# Editing a minibinder against a bacterial DUF4332 domain-containing protein

Target sequence: MTRLTEIEQIGSSYVDRLEDAGVETVEALLAACRTAAGRIELGRRTGISENLLLGWAQRAELETIDNLSEEFADLIEAAGVGGLQQLAEFDEAELLELLERSNERSQIVIELPDPYQVSDWISQAKSLPRLIEY

Starting binder sequence: SEEEEEEEEAIEEFNWTNSLQTTVLSGREKLSVEIIFKFQERAEERAREMREAGELEGMSDAEADEKVKKAFEEILEEVEEEEEEEQ

Modelled complex:
């Protein structure tokens, strides 16, 4: 069981609202947010926008990738890649280009990931189970 | 503690804007890197402009989300059309 606070993007007031609705773990958040209908219902119960809920679920899904640091996960999100399905669609060169250009704008990392890291993340994204239905 | 509140607000703003962008992008089949990048630049500028102009004042979170999402969808369409014309 992983505490919701492990997802840094979720502010403390949102954590309280999620816990009041019975969502107390990352696993519970993913389960509740797996489907669009689930996101709508949880949003109604908590007052949290569906888009925020989706974004947090996507971050949790992304973090199932082994050897992906928080810093690089932040960069991938800032580049507009919101989950395993999108990530799996890139090839190494495409993703490196997108991350480099995004980092020029956002300056999230000091050093870009090397090609082997990027290739590995894409390979994992193609093979890992999908936790979110769109 | 004021610094902690500012950090939380900045993180929340980033996540909100980014979530809307990824939602709009996920509604399309694979897009080129150039389209994604141009969309993001314009979407960030548009969201900032809407906020500065007070277009989101008094709105619920859901209302603001829908208004900004619609604006982002329009931007993506514009970027796609521009890229098709350049080819």
């Amino acid at each position: 069981m992983t505490r919701l606070t492990e997802i840094e993007q979720i502010g403390s007031s949102y954590v309280d609202r999620l816990e009041d609705a019975g969502v107390e773990t990352v696993e519970a958040l993913l389960a509740a947010c797996r489907t669009a209908a689930g996101r709508i219902e949880l949003g109604r119960r908590t007052g949290i926008s569906e888009n925020l809920l989706l974004g947090w679920a996507q971050r949790a899904e992304l973090e199932t990738i082994d050897n992906l640091s928080e810093e690089f996960a932040d960069l991938i999100e800032a580049a507009g890649v919101g989950g395993l399905q999108q990530l799996a669609e890139f090839d190494e060169a495409e993703l490196l280009e997108l991350l480099e250009r995004s980092n020029e704008r956002s300056q999230i990392v000091i050093e870009l990931p090397d090609p082997y890291q990027v290739s590995d993340w894409i390979s994992q994204a193609k093979s890992l189970p999908r936790l979110i239905e769109y | 503690s004021e610094e902690e509140e500012e950090e939380e607000e900045a993180i929340e703003e980033f996540n909100w804007t980014n979530s809307l962008q990824t939602t709009v992008l996920s509604g399309r089949e694979k897009l080129s890197v150039e389209i994604i990048f141009k969309f993001q630049e314009r979407a960030e500028e548009r969201a900032r402009e809407m906020r500065e102009a007070g277009e989101l004042e008094g709105m619920s979170d859901a209302e603001a989300d829908e208004k900004v999402k619609k604006a982002f969808e329009e931007i993506l369409e514009e970027v796609e059309e521009e890229e098709e014309e350049e080819q």

All structures and binding effects described here come from computation rather than measurement.

## N18G + L25K + F37E + D65K

The candidate N18G + L25K + F37E + D65K is predicted to bind far more weakly than the starting design. Originally, binder N18 and D65 hydrogen-bond to the target's E77 backbone and S49, while binder L25 and F37 rest against target G80 and R101. The edits disturb all three binder helices, and the candidate cannot be placed reliably, so no single cause stands out.

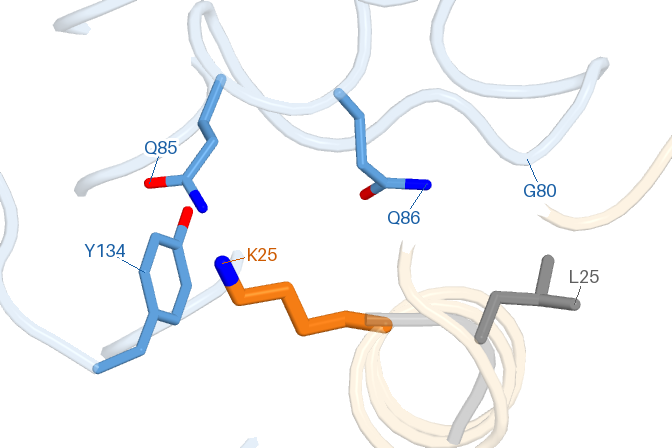
L25K, overlaid on the earlier design's pose near target G80 and Q86, with the old side chain gray, the new one orange and target residues blue. Throughout, dashed lines are the polar contacts of just the one model drawn; the text goes by what most predictions agree on, which may be fewer bonds.

## T23Y

T23Y leaves predicted binding about the same. In binder helix 1, threonine hydrogen-bonds to target N51, whereas tyrosine only grazes target N51 and L54. That hydrogen bond appears dispensable, but the ring offers no clear advantage, and the starting design stays.

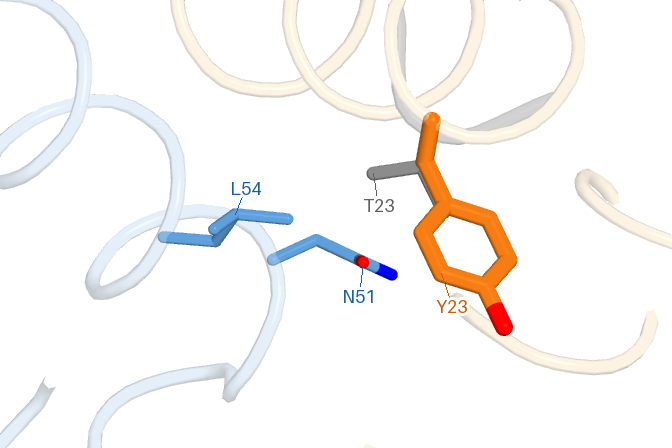
T23Y beside target N51 and L54.

## V33K

The predicted effect of V33K is strongly negative. Valine in binder helix 2 nestles against target E94, E97 and L98. The nearby glutamates might seem to invite a lysine, yet no dependable binding pose emerges. The site probably suits a compact nonpolar group, and a long, charged one would be costly to bury beside the leucine.

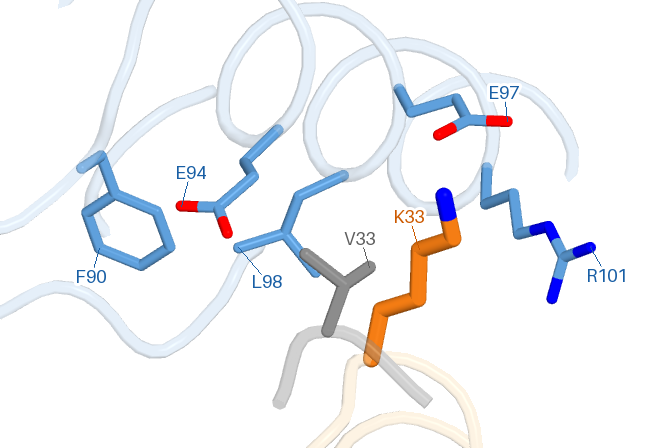
V33K among target F90, E94, E97, L98 and R101.

## E12S + S19G + K30L + D65N

Together, E12S + S19G + K30L + D65N are predicted to impair binding severely. Before the edits, binder E12 lies against target Y14, binder S19 and D65 hydrogen-bond to the target's N51 backbone and S49, and binder loop residue K30 forms a salt bridge with target E94. Leucine cannot keep that bridge, and glycine may loosen helix 1, but the new pose is too uncertain to test either idea.

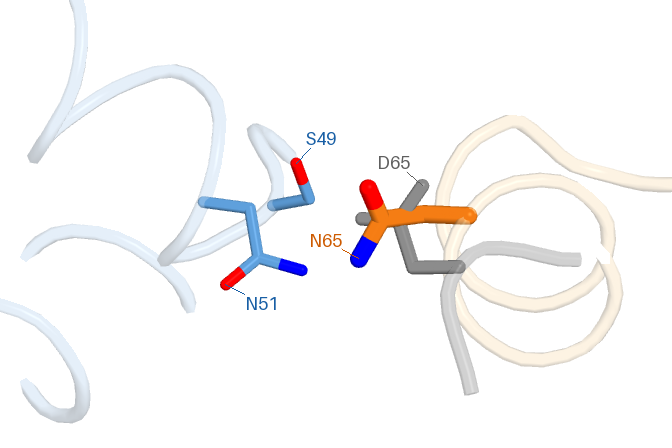
D65N near target S49 and N51.

## E12M + L25F + F37N + E41G

E12M + L25F + F37N + E41G is predicted to diminish binding. The original binder residues meet target Y14, G80, R101 and, faintly, R105, respectively. Asparagine and glycine both favor helices less than the residues they replace, which could unsettle binder helix 2. Without a trustworthy pose this remains conjecture, and the starting design is kept.

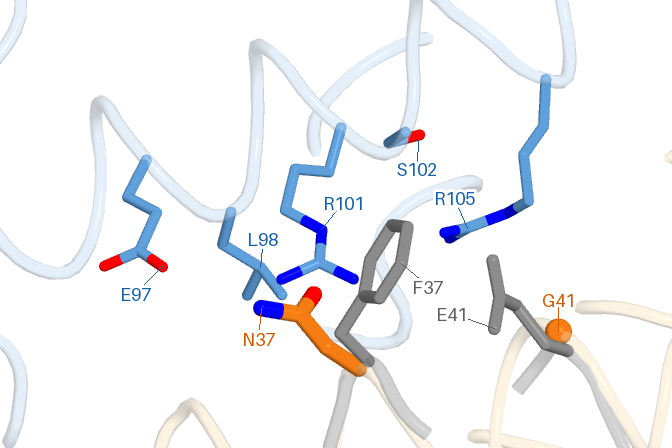
F37N and E41G near target L98, R101 and R105.

## T22I

With T22I, the binder is predicted to bind more tightly. Threonine in helix 1 touches target G82, while isoleucine spreads across the target's G80, V81 and G82 loop. Glycines leave the backbone accessible, and a larger nonpolar side chain probably covers this surface more fully. The candidate becomes the best design so far.

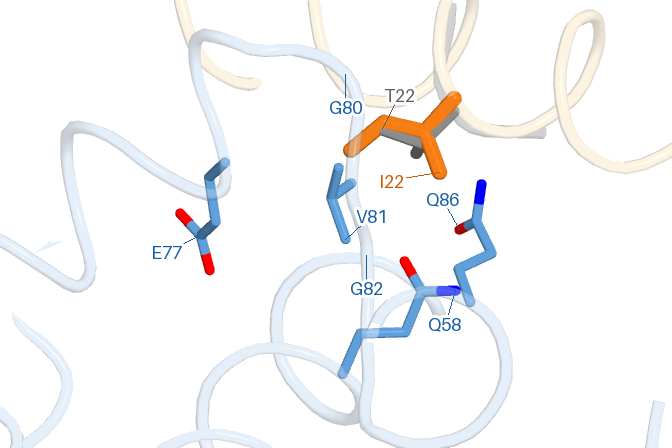
T22I beside target G80, V81 and G82.

## Q40V

Q40V is predicted to boost binding substantially. Glutamine in binder helix 2 hydrogen-bonds to the target's A78 backbone and leans on target A79. Valine only brushes target A78, A79, G80 and R105, while binder E41 now settles against R105.

Valine's own contacts do not explain so large a gain. One possibility is that a shorter side chain lets the helix sit more comfortably and avoids burying a polar amide. Q40V is carried forward with T22I.

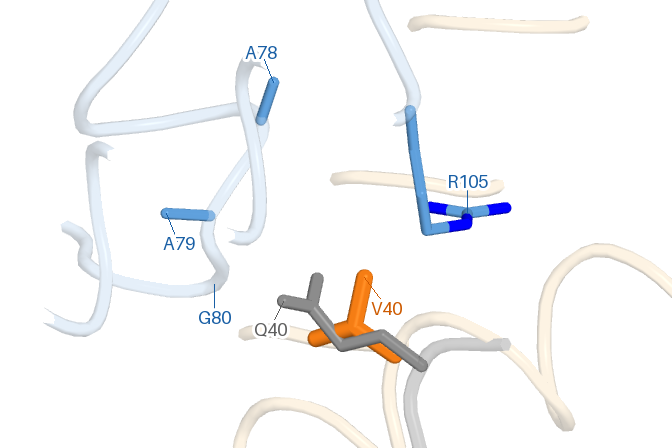
Q40V near target A78, A79, G80 and R105.

## L20F

L20F is predicted to bind more weakly than the best design so far. Leucine and phenylalanine both lie against target N51 from binder helix 1, so the contacts give no clear reason. The rigid ring may fit less well while reaching no new partner. Leucine stays.

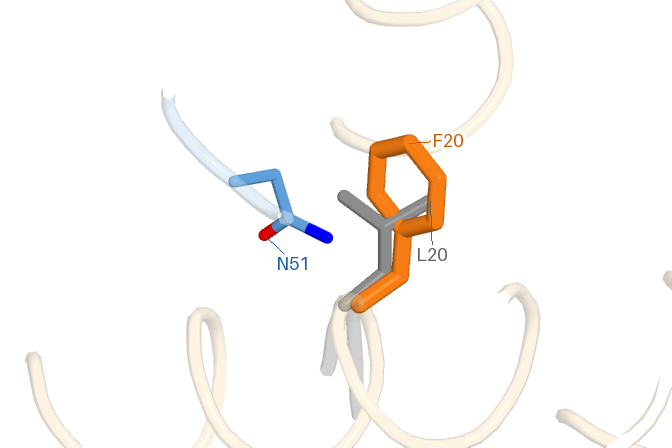
L20F against target N51.

## E12S + W16Y + N18F + S19G

For E12S + W16Y + N18F + S19G, the predicted effect is sharply negative. Binder Y16 keeps tryptophan's contact with target L52 and adds target N51, while binder positions 12 and 19 touch only lightly before and after. Binder F18 meets target G55, E77 and G82 but cannot make asparagine's hydrogen bond to the E77 backbone, and binder I22 also loses contact with E77. Those losses could outweigh the added packing, although the edits cannot be judged separately.

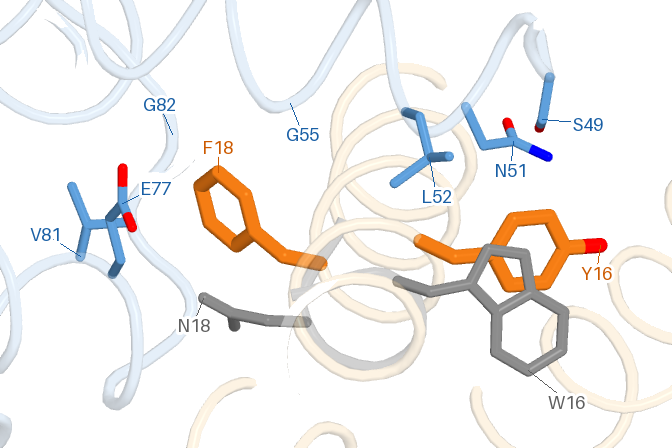
N18F and W16Y near target N51, L52, G55, E77 and G82.

## D61E

D61E makes little difference to predicted binding. Aspartate in binder helix 3 skims target G47, while the longer glutamate reaches target R17 to form a salt bridge. Binder D65 gains contact with target N51, but binder K30 loses its bridge to target E94. The gains and loss may cancel, and the edit is set aside.

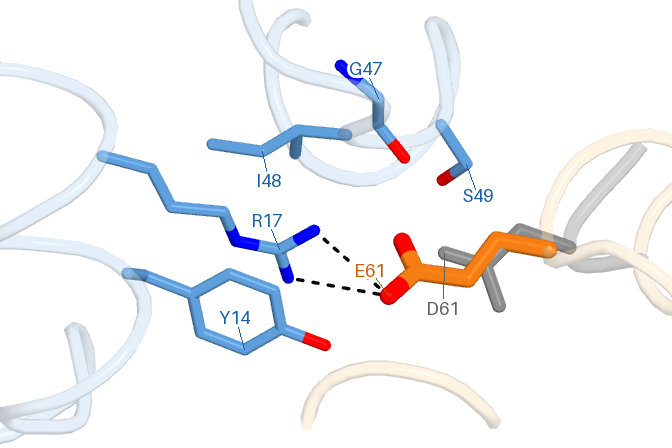
D61E near target R17, G47, I48 and S49.

## W16I

W16I is predicted to impair binding. Both side chains touch target L52 from binder helix 1, and the distant bridge between binder K30 and target E94 disappears. That bridge also vanished with D61E at no net cost, so a likelier explanation is that isoleucine offers less surface than tryptophan's broad ring. Tryptophan is retained.

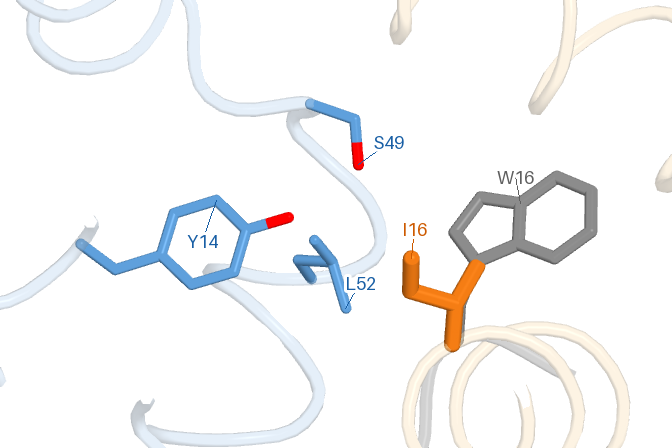
W16I beside target Y14, S49 and L52.

## T23Y + F37V + R46K + D61E

The combination T23Y + F37V + R46K + D61E is predicted to improve binding. Binder E61 forms a salt bridge with target R17, lies along target I48 and S49, and hydrogen-bonds to the S49 backbone. Binder Y23 trades a hydrogen bond for packing against target N51, and binder S19 settles against target N51 and L52. Binder V37 keeps phenylalanine's contact with target R101 but not R105, while binder position 46 has no steady partner either way.

T23Y and D61E were each neutral alone in earlier designs, so the gain may reflect cooperation or the other edits. All four enter the best design so far.

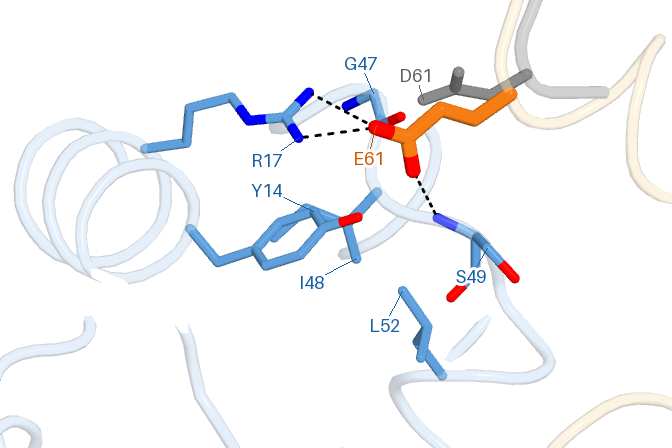
D61E among target R17, I48, S49 and L52.

## L20N

The predicted effect of L20N is negative. Leucine's contact with target N51 gives way to an asparagine hydrogen bond with target Q58, and the binder shifts. New contacts appear, but binder E12 leaves target Y14, and binder N15 and N18 lose their hydrogen bonds to the target's Q9 and E77 backbones. Taken with L20F, this suggests that leucine's shape and nonpolar character help seat helix 1.

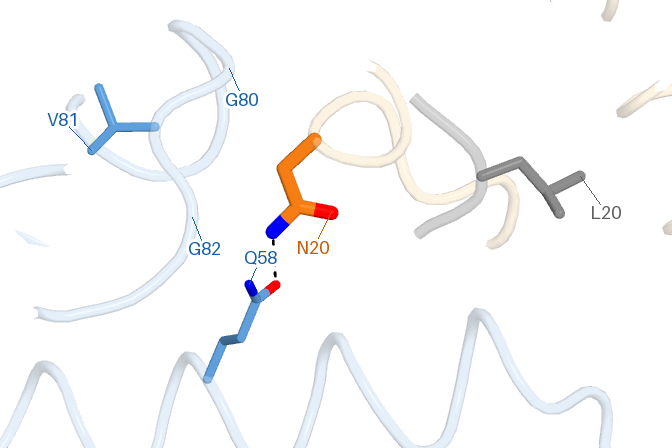
L20N near target Q58 and G80, with the old binder overlaid on the new pose.

## Y23T + S26P + E34K + E61D

Y23T + S26P + E34K + E61D is predicted to diminish binding greatly. Binder T23 only grazes target N51, and proline, a helix breaker, loses serine's contact with target Q86. Binder K34 gives up the salt bridge to target R101, while binder D61 keeps the hydrogen bond to target S49 but loses target R17. The pose moves, and the hydrogen bonds from binder N15 and N18 disappear. Any of these changes could contribute.

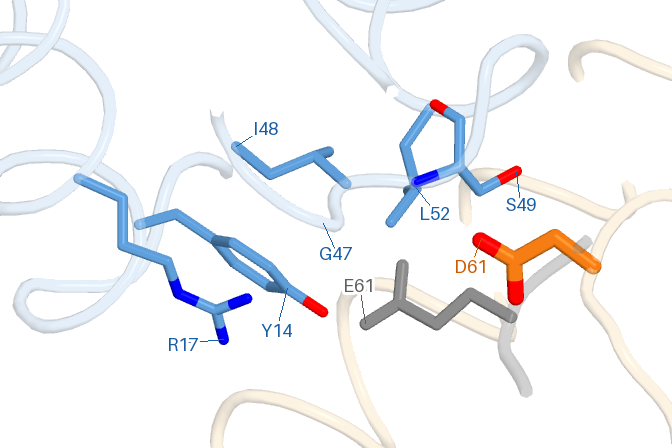
E61D near target R17, I48 and S49.

## E34D

Predicted binding is essentially unchanged by E34D. The shorter aspartate in binder helix 2 preserves the salt bridge with target R101, though it also sits near the like charge of target E97. Either acid seems able to serve here, and glutamate stays.

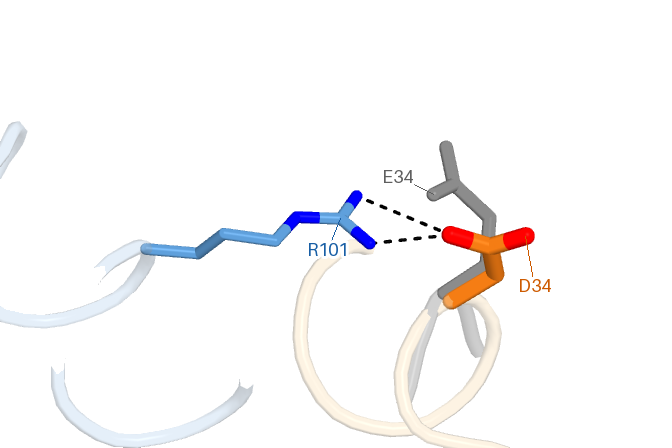
E34D beside target R101.

## E41F

With E41F, the binder is predicted to bind much more weakly. Both residues lie against target R105 from binder helix 2, but phenylalanine removes a negative charge beside that arginine. Farther away, binder N18 loses its hydrogen bond to the target's E77 backbone. Poorer charge matching and a bulky ring may both matter, though the local contact alone does not explain the size of the drop.

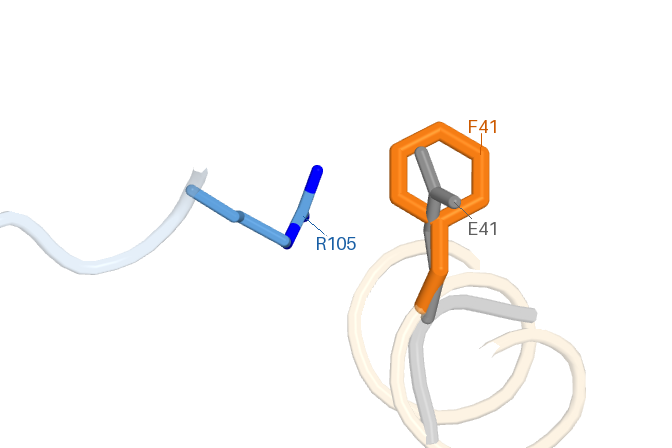
E41F against target R105.

## F14H + Y23W + E34M + E41R

F14H + Y23W + E34M + E41R is predicted to impair binding heavily. Beforehand, binder F14 brushes target A78, binder Y23 meets target N51, and binder E34 and E41 face target R101 and R105. Methionine cannot form the R101 salt bridge, and arginine would bring a like charge toward R105. This mismatch is a plausible cause, but no reliable pose is available to support it.

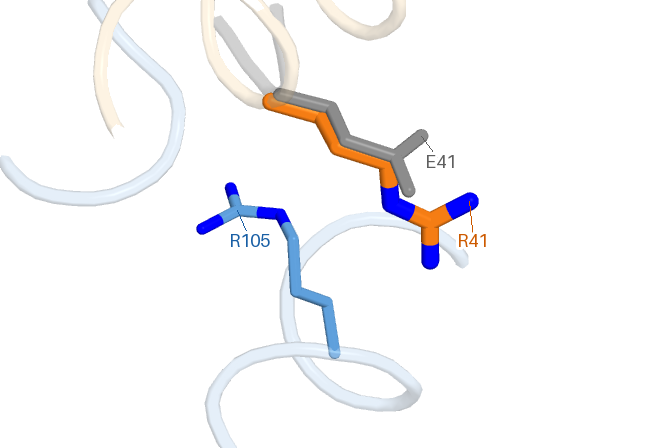
E41R near target R105, overlaid on the earlier design's pose.

## E8R + E12D + L20V + E44I

E8R + E12D + L20V + E44I has a large negative predicted effect. Binder positions 8 and 12 lose hydrogen bonds to target S12 and S13, leaving contacts with target G11 and Y14. Binder V20 still touches target N51, while binder I44 replaces a salt bridge to target R105 with simple packing. New hydrogen bonds form around target S49, E50 and N51, but binder N18 loses its bond to target E77. The gains apparently fail to offset the losses, and the edits are dropped.

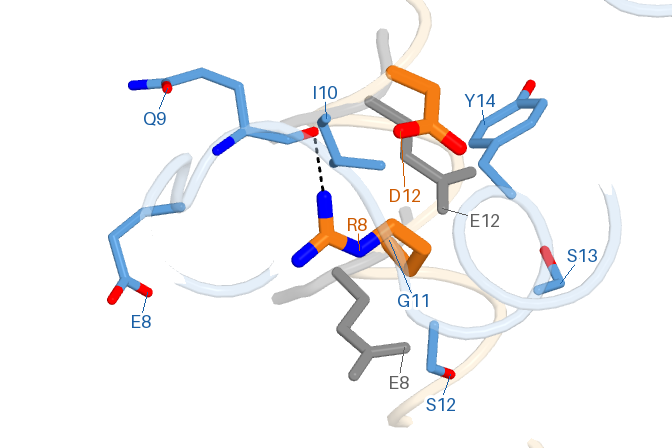
The binder's E12D and E8R near target G11, S12, S13 and Y14.

## The resulting design

The overall best carries T22I + T23Y + F37V + Q40V + R46K + D61E. It has a confidently modelled interface and is predicted to bind far more tightly than the starting design.

Final binder sequence: SEEEEEEEEAIEEFNWTNSLQIYVLSGREKLSVEIIVKFVERAEEKAREMREAGELEGMSEAEADEKVKKAFEEILEEVEEEEEEEQ

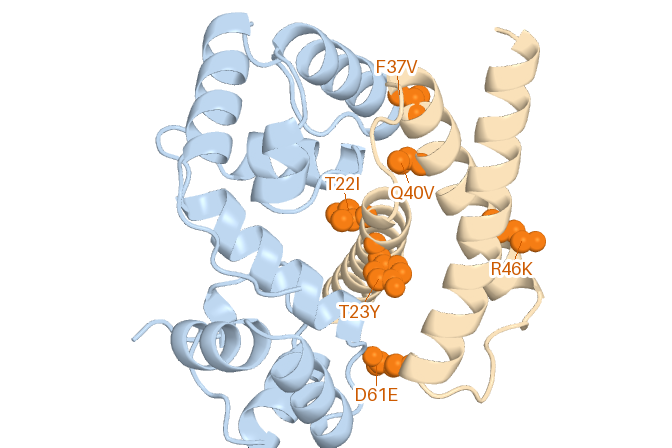
The final complex, with the target pale blue, the binder pale orange and side chains that differ from the start as orange spheres.

## What the predictions favor for this target

On binder helix 1, the predictions favor nonpolar side chains of particular sizes: isoleucine at 22 over the target's G80 to G82 loop, tryptophan at 16 against target L52, and leucine at 20 beside target N51. Binder N15 and N18 supply hydrogen bonds to the target backbone. The N18 bond to target E77 is missing in several candidates with weaker predicted binding, so it looks worth preserving.

On binder helix 2, compact valines suit position 33, near target L98, and position 40, near target A78 and A79. Acids at binder positions 34, 41 and 44 complement target R101 and R105. On helix 3, binder E61 reaches target R17 and joins binder D65 at target S49, although E61's benefit appears only within a group of edits.

The predictions argue against lysine at binder position 33, phenylalanine at 41, isoleucine at 16, and phenylalanine or asparagine at 20. They also discourage, less directly, stripping acids from beside the target's arginines or putting glycine or proline into the contacting helices. A new hydrogen bond is no guarantee of a predicted gain, especially when it displaces the binder from contacts it already has.